Reshaping a minibinder for a DinB-like protein

The target is a DinB-like domain-containing protein from Bacillaceae: MNQLEESRLMVDWVEQLNEVKEELFFMPIQEGKCSPAEIFAHLTAWDQYTLEQHFESIGEGMVQFDPFPDFDSFNAKAAAQARNGADKSQLIREFMETRLRIIQYVESMPEEKRKQSFWIGSHRFTIESYIEDFLEHDRHHRKQIDKAVGIEEM

The starting binder has 65 residues: MSAFQEAARELYFLLRFFTGPGDEEYAEKMKKVVEKLKRMSDEMTPEEKEEFKKLLRQYRKIAKR

Predicted starting complex, target first:
Amino acid sequence: MNQLEESRLMVDWVEQLNEVKEELFFMPIQEGKCSPAEIFAHLTAWDQYTLEQHFESIGEGMVQFDPFPDFDSFNAKAAAQARNGADKSQLIREFMETRLRIIQYVESMPEEKRKQSFWIGSHRFTIESYIEDFLEHDRHHRKQIDKAVGIEEM
Amino acid sequence: MSAFQEAARELYFLLRFFTGPGDEEYAEKMKKVVEKLKRMSDEMTPEEKEEFKKLLRQYRKIAKR
């Protein structure tokens, strides 16, 4: 499936960021913006939340979930954890491990299950639309980080 | 999916993943979607108006920061 292949390519790209200098990884990508570290903490926090709260329960047949937590508070907490002494390699590893678990879980689903509706509060999803949201979010932040963190000089 | 549902879903996505005012692309997209939703207000059901009110409250809280 094209979605899972793209998500695996995201994991590969993330692994390459181990080559980024430690200090650059923790600097804002531009004045007033998040650092790569804060962005990865943000991405991982949402991946962990969705794996723990939704994916496993969907596999067990649950179709109605409580609303998401307050977004502003959730996002602020995730960014603060990156600033509290996180290690670059640990942040990268946590994202990769969490995302691979999501990919494996979706790969193990019967295909018809991926198209079934579920609700988070009043908002309807399918596994397919939920994964597409992750991919859109990945593309957004990958673009920001690529712009800020040149891999090699030309 | 209705025009309201598409726009509301987009705003919900952006609010969920917004890292802060430094993310100018998402900030601009949210502004545009909020304006689109405001233009739909005469066509909204009571349930849709209530959902929009909740989304707008979240948007305004974030826009202050």

The site is a largely helical surface of the target. The binder's first helix lies against target Trp46, Phe68, Phe71 and His137, while the following loop and second helix meet target His140. All structures and binding outcomes here are computer predictions, not measurements. Each mutant is compared with the baseline, the best design so far, and its swaps are in the binder.

Are Phe18Asp and Gly22Glu predicted to strengthen or weaken the complex?

Result: They weaken it greatly in the model, and the baseline stays. Binder Asp18, ending the first helix, keeps the backbone hydrogen bond to target Asn75, and loop residue Glu22 gains contact with target Gly32 and Lys33. These contacts do not explain the drop, though losing an aromatic ring or glycine's flexibility might.

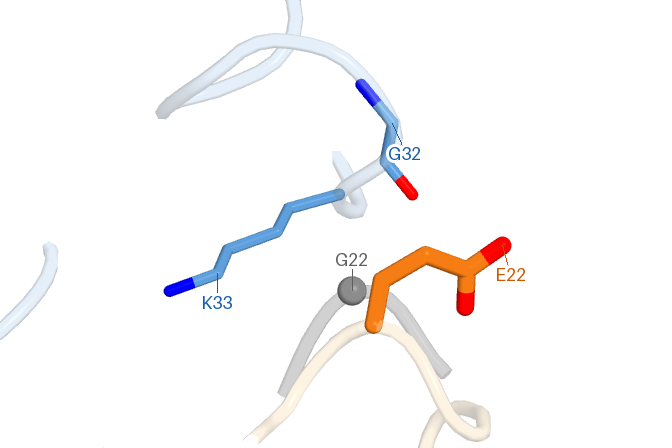
Gly22Glu beside target Gly32 and Lys33, with the old side chain gray, the new one orange and target residues blue. In every panel, a dashed line is a polar contact in that particular model; some don't hold up in repeat predictions, and the text doesn't count them.

Is the interaction likely to be reinforced by Tyr12His, Arg16Ile and Glu25Ile?

Result: No, it is likely badly undermined, so none is kept. In the baseline, first-helix Tyr12 and Arg16 both rest against target Phe68 and Phe71, and second-helix Glu25 pairs with target Lys143. The mutant cannot be placed reliably, so its contacts are unknown.

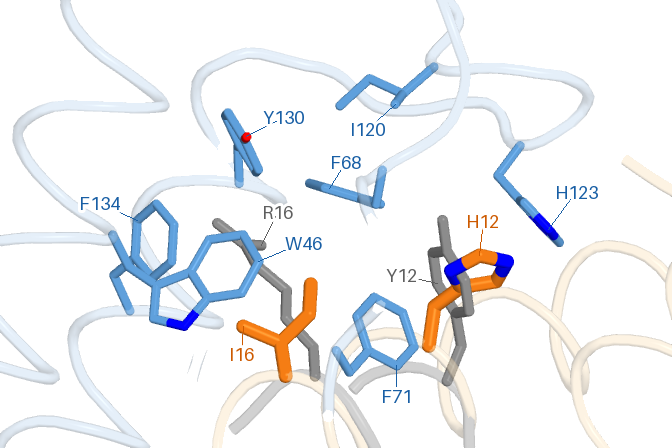
Arg16Ile and Tyr12His near target Trp46, Phe68, Phe71 and His123.

Is a mutant with Phe17Leu and Asp23His likely to gain or lose affinity?

Result: It is likely to lose a great deal, and is dropped. The binder shifts, and first-helix Leu17 leaves target His42 and Trp46 to lie against His137, His140 and His141. In the binder's loop, His23 loses the hydrogen bonds that aspartate made to target His140 and Gln144.

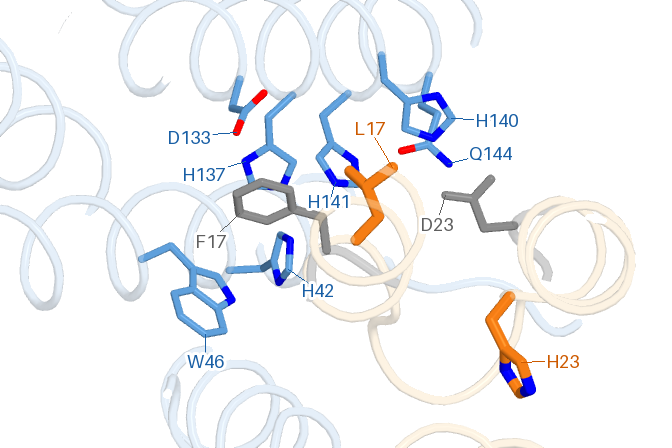
Phe17Leu and Asp23His near target Trp46, His137, His140 and Gln144.

With Phe13Met, Arg16Ala and Phe17Leu, is the binder expected to hold on any differently?

Result: Yes, it is expected to hold on better, and this becomes the baseline. Binder Met13 trades target Glu136 and His137 for Phe68, Phe125, Tyr130 and Phe134, suggesting that a flexible, greasy chain suits this aromatic patch. Binder Ala16 keeps arginine's contacts, while Leu17 holds target Trp46 and adds Phe134. Leucine at 17 is thus workable in this company, though no swap earns sole credit.

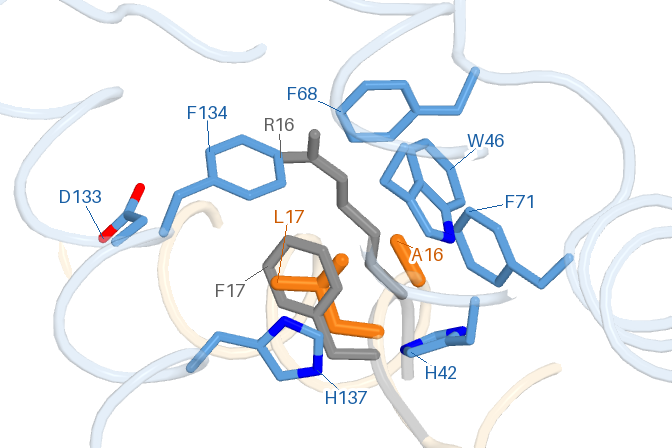
Arg16Ala and Phe17Leu among target Trp46, Phe68, Phe71 and Phe134.

What is the predicted binding consequence of Asp23His and Glu51Gln?

Result: Predicted binding is reduced, and neither is kept. Binder His23 moves to target His42 and His141, giving up His140 and Gln144. Third-helix Gln51 preserves the hydrogen bonds to target Ser122 and His123. Both mutants carrying His23 fall back, which suggests that the short, hydrogen-bond-accepting aspartate fits here better.

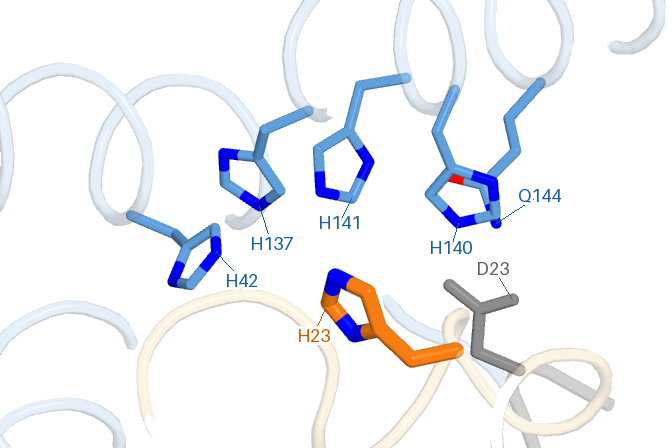
Asp23His among target His42, His140, His141 and Gln144.

Do Glu25Ile and Lys29Arg strengthen or weaken the modelled complex?

Result: They do neither to any clear degree, and the baseline stands. On the second helix, Ile25 touches target His140 as glutamate did, and Arg29 forms a salt bridge with target Glu136. An added charge pair brings no evident benefit, perhaps because water competes for it.

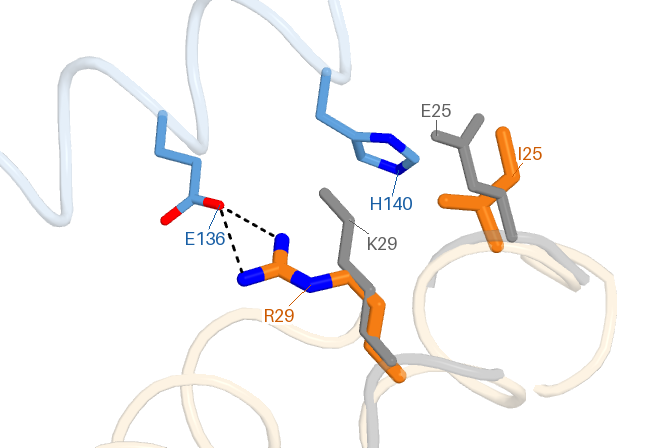
Glu25Ile and Lys29Arg beside target Glu136 and His140.

Are Phe18Tyr and Tyr26Ser likely to reinforce the interaction?

Result: No, it is likely left much as is, and neither is kept. Binder Tyr18 exchanges a backbone bond to target Asn75 for contact with His137 and His140, the pair that second-helix Tyr26 covered and Ser26 largely vacates. One ring may be standing in for the other.

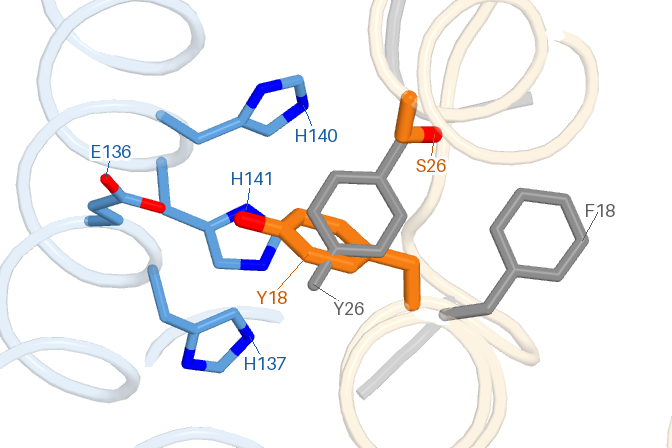
Phe18Tyr and Tyr26Ser near target His137 and His140.

Should Leu15Asn and Leu55Asp be expected to raise or lower affinity?

Result: Affinity is likely to rise, and both join the baseline. First-helix Asn15 still touches target Phe71. On the third helix, Asp55 hydrogen-bonds to target His123, which leucine only grazed, and binder Gln5 gains a bond to target Arg124. A polar partner plausibly suits that histidine, although the swaps are not tested separately.

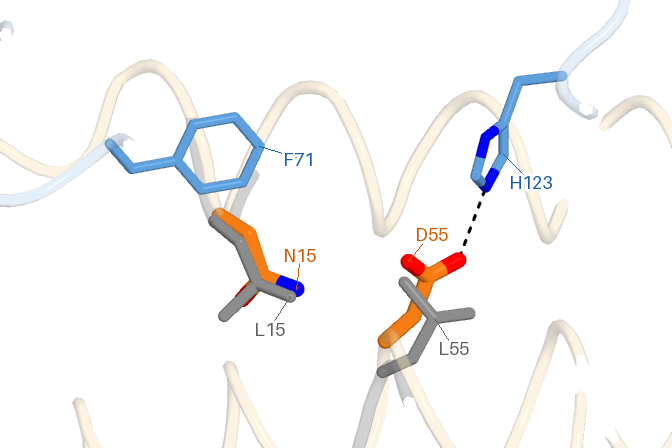
Leu15Asn and Leu55Asp beside target Phe71 and His123.

Do Pro21Tyr, Tyr26Ile and Glu51Ile change the binder's predicted hold?

Result: Yes, the modelled hold improves, and all three are carried forward. Loop residue Pro21 hardly reached the target, whereas Tyr21 nestles among target Cys34, Ile39, His42, Asn75 and His141. A large ring with a polar tip seems suited to this mixed pocket. Binder Ile26 stays against target His140, and Ile51 touches target Ser122 and His123 without glutamate's hydrogen bonds. Binder Phe18 now meets target His137 and His140.

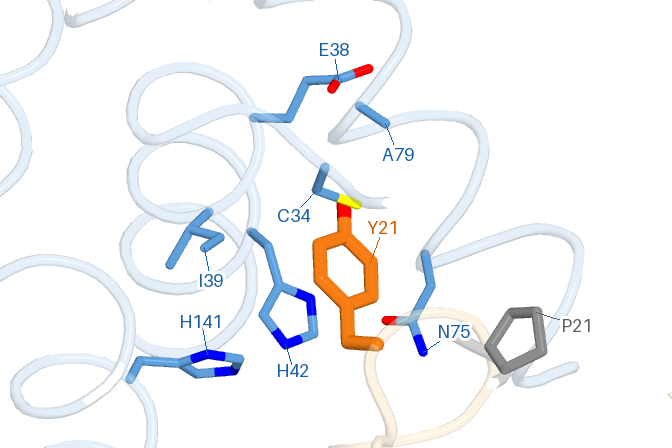
Pro21Tyr near target Cys34, Ile39, His42 and His141, with the old binder laid onto the new pose.

What do Ala8Gln, Tyr21Ala and Glu25Asp mean for predicted binding?

Result: Predicted binding is reduced, so the baseline stays. Binder Ala21 leaves the tyrosine's pocket empty, the most plausible cause. Binder Asp25 keeps the salt bridge to target Lys143 but loses His140, and first-helix Gln8, like alanine, only skims target His123.

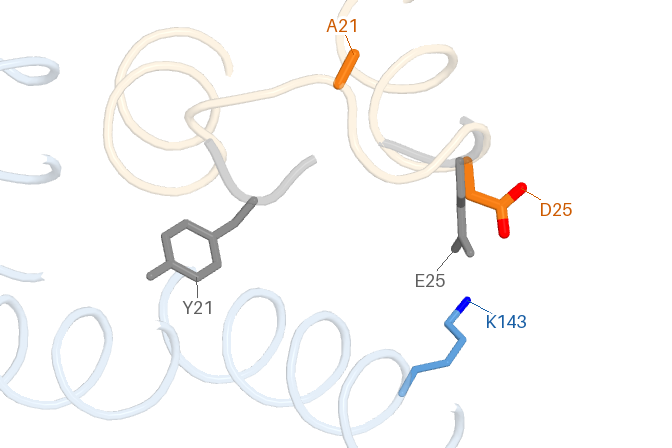
Tyr21Ala and Glu25Asp with target Lys143, the old binder laid onto the new pose.

Is the complex predicted to be stronger or weaker with Phe18Leu, Tyr21Ala and Arg65Tyr?

Result: It is predicted to be much weaker, and the mutant is dropped. Binder Leu18 loses target His137, His140 and His141, while Ala21 trades the pocket for a backbone bond to target Gln144. At the binder's tail, Tyr65 cannot keep arginine's salt bridge to target Asp72. Removing two neighbouring rings together may explain the size of the fall.

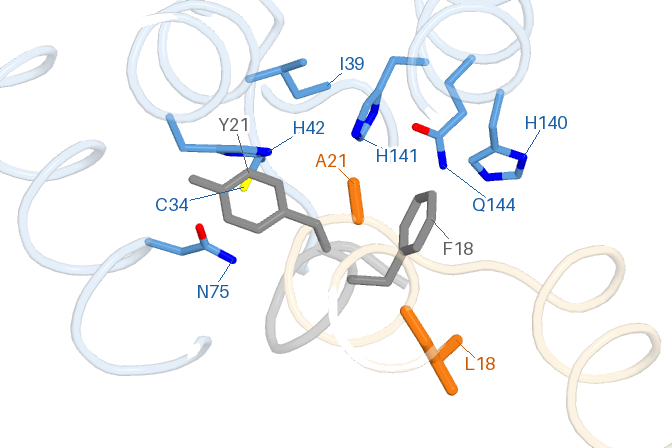
Tyr21Ala and Phe18Leu near target Ile39, His42, His140 and His141.

Is reinforcement of the interaction likely with Tyr21Asn and Glu25His?

Result: No, it is likely undermined, and neither is kept. Binder Asn21 makes backbone bonds to target His140 and Gln144 but retains only His141 from the pocket. Binder His25 loses target His140 and Lys143. As with alanine, a smaller residue at 21 seems unable to replace the ring.

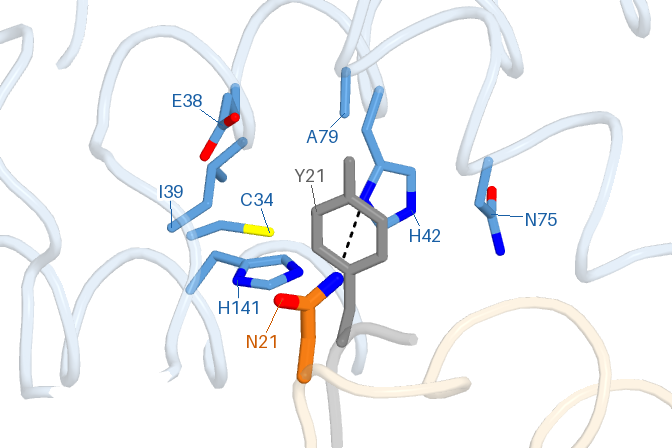
Tyr21Asn near target Cys34, Ile39, His42 and His141.

Is affinity likely to be gained or lost with Tyr12Val, Thr19Val and Glu25Asp?

Result: Some is likely lost, and the baseline stays. Binder Val12 still touches target Phe68, Phe71 and His123, but lacks tyrosine's reach to Phe125 and its hydrogen bond to the Phe68 backbone. In the binder's loop, Val19 loosens from target Phe71, Asp72 and Asn75, and Asp25 makes no lasting contact. Any of these could contribute.

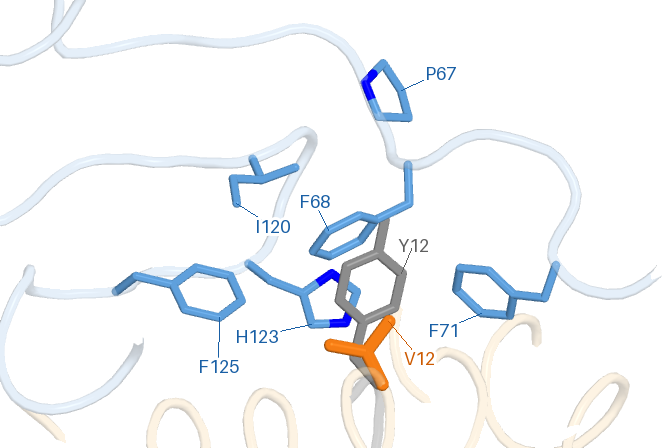
Tyr12Val among target Phe68, Phe71, His123 and Phe125.

Would the binder be expected to hold differently with Met13Ile, Ala16Leu and Leu17Trp?

Result: Not really; the predicted hold is about the same, so the baseline remains. Binder Ile13 loses target Tyr130 and Phe134, but Leu16 extends to Phe134 and His137. Binder Trp17 turns from target Trp46 toward Glu136 and His140. These three positions appear able to share out the hydrophobic surface in more than one way.

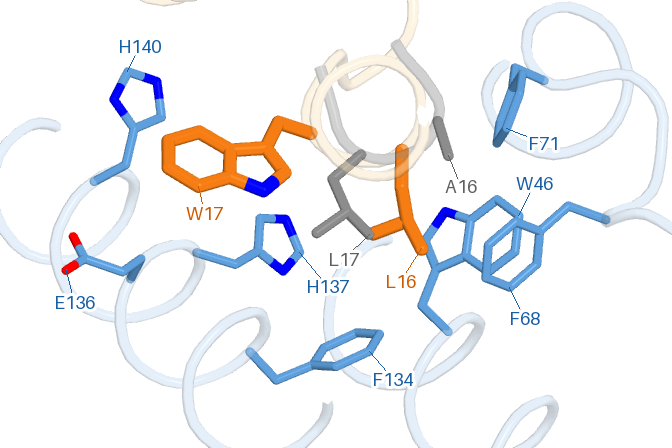
Leu17Trp and Ala16Leu near target Trp46, Phe134, His137 and His140.

How is binding predicted to respond to Met1Phe, Arg9Asp and Thr19Val?

Result: Predicted binding is sharply reduced, and none is kept. First-helix Arg9 formed a salt bridge with target Asp133; Asp9 instead sits by target His123 and Arg124. Losing that charge match is a plausible cause. However, N-terminal Phe1 also trades target Phe125 for Trp119, and binder Val19 loses target Asp72 and Asn75.

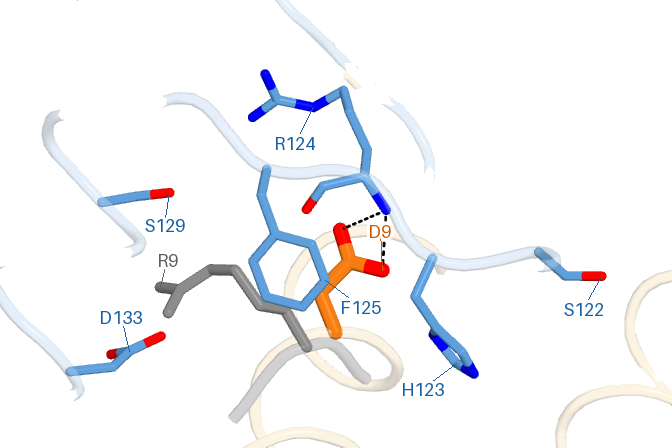
Arg9Asp near target His123, Arg124 and Asp133.

Do Asn15Phe, Thr19Ser and Lys53Arg strengthen or weaken the predicted complex?

Result: They weaken it in the model, and the baseline stands. Binder Phe15 touches target Phe71 as asparagine did, and third-helix position 53 stays clear of the target. Binder Ser19 loses threonine's contacts with target Phe71, Asp72 and Asn75. Since valine also loses contacts here, threonine's methyl and hydroxyl may both matter.

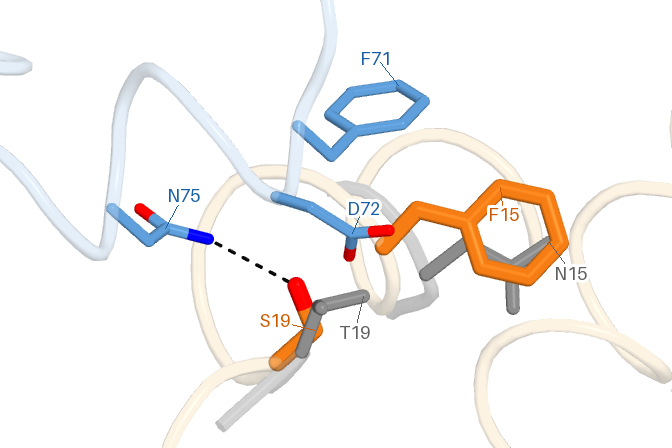
Thr19Ser and Asn15Phe near target Phe71, Asp72 and Asn75.

Are Ala8Leu, Met13Phe and Gln58Asn likely to reinforce the interaction?

Result: No, they likely undermine it, and are dropped. Binder Phe13 gives up target Phe68, Phe125 and Tyr130 and returns to His137, perhaps too rigid to follow methionine's path. On the third helix, the shorter Asn58 scarcely reaches target Phe71, while binder Leu8 remains on the fringe of target His123.

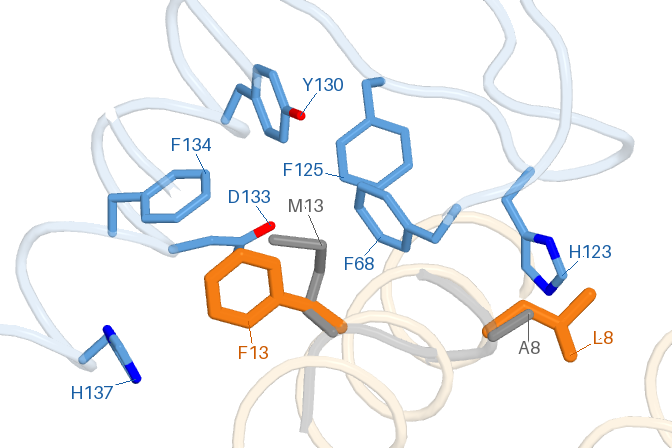
Met13Phe and Ala8Leu near target Phe68, His123, Phe125 and Tyr130.

The best design carries Phe13Met, Leu15Asn, Arg16Ala, Phe17Leu, Pro21Tyr, Tyr26Ile, Glu51Ile and Leu55Asp. It is predicted to bind far better than the start, with a confidently modelled interface: MSAFQEAARELYMLNALFTGYGDEEIAEKMKKVVEKLKRMSDEMTPEEKEIFKKDLRQYRKIAKR

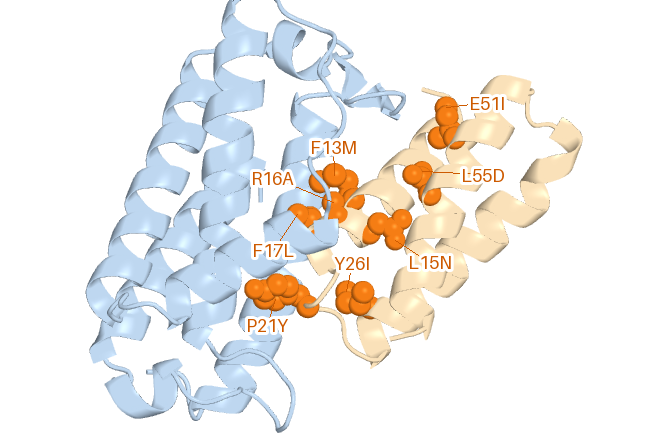
The final complex, with the target pale blue, the binder pale orange and side chains that differ from the start as orange spheres.

The predictions favor a first helix that covers the target's aromatic patch of Trp46, Phe68, Phe71, Phe125 and Phe134. That means tyrosine at binder position 12 and hydrophobic residues at 13, 16 and 17, where methionine, alanine and leucine work together. They also favor an aromatic ring at binder position 18 against target His137 and His140, threonine at 19, and tyrosine at 21 in the pocket by target Ile39 and His42.

Around this core, the favored polar partners are binder Arg9 for target Asp133, binder Asp23 for target His140 and Gln144, and binder Asp55 for target His123. The predictions argue against shrinking binder positions 12 or 21, removing the ring at 18, reversing the charge at 9, or placing histidine at 23. Because every mutant combines swaps, each preference remains an inference.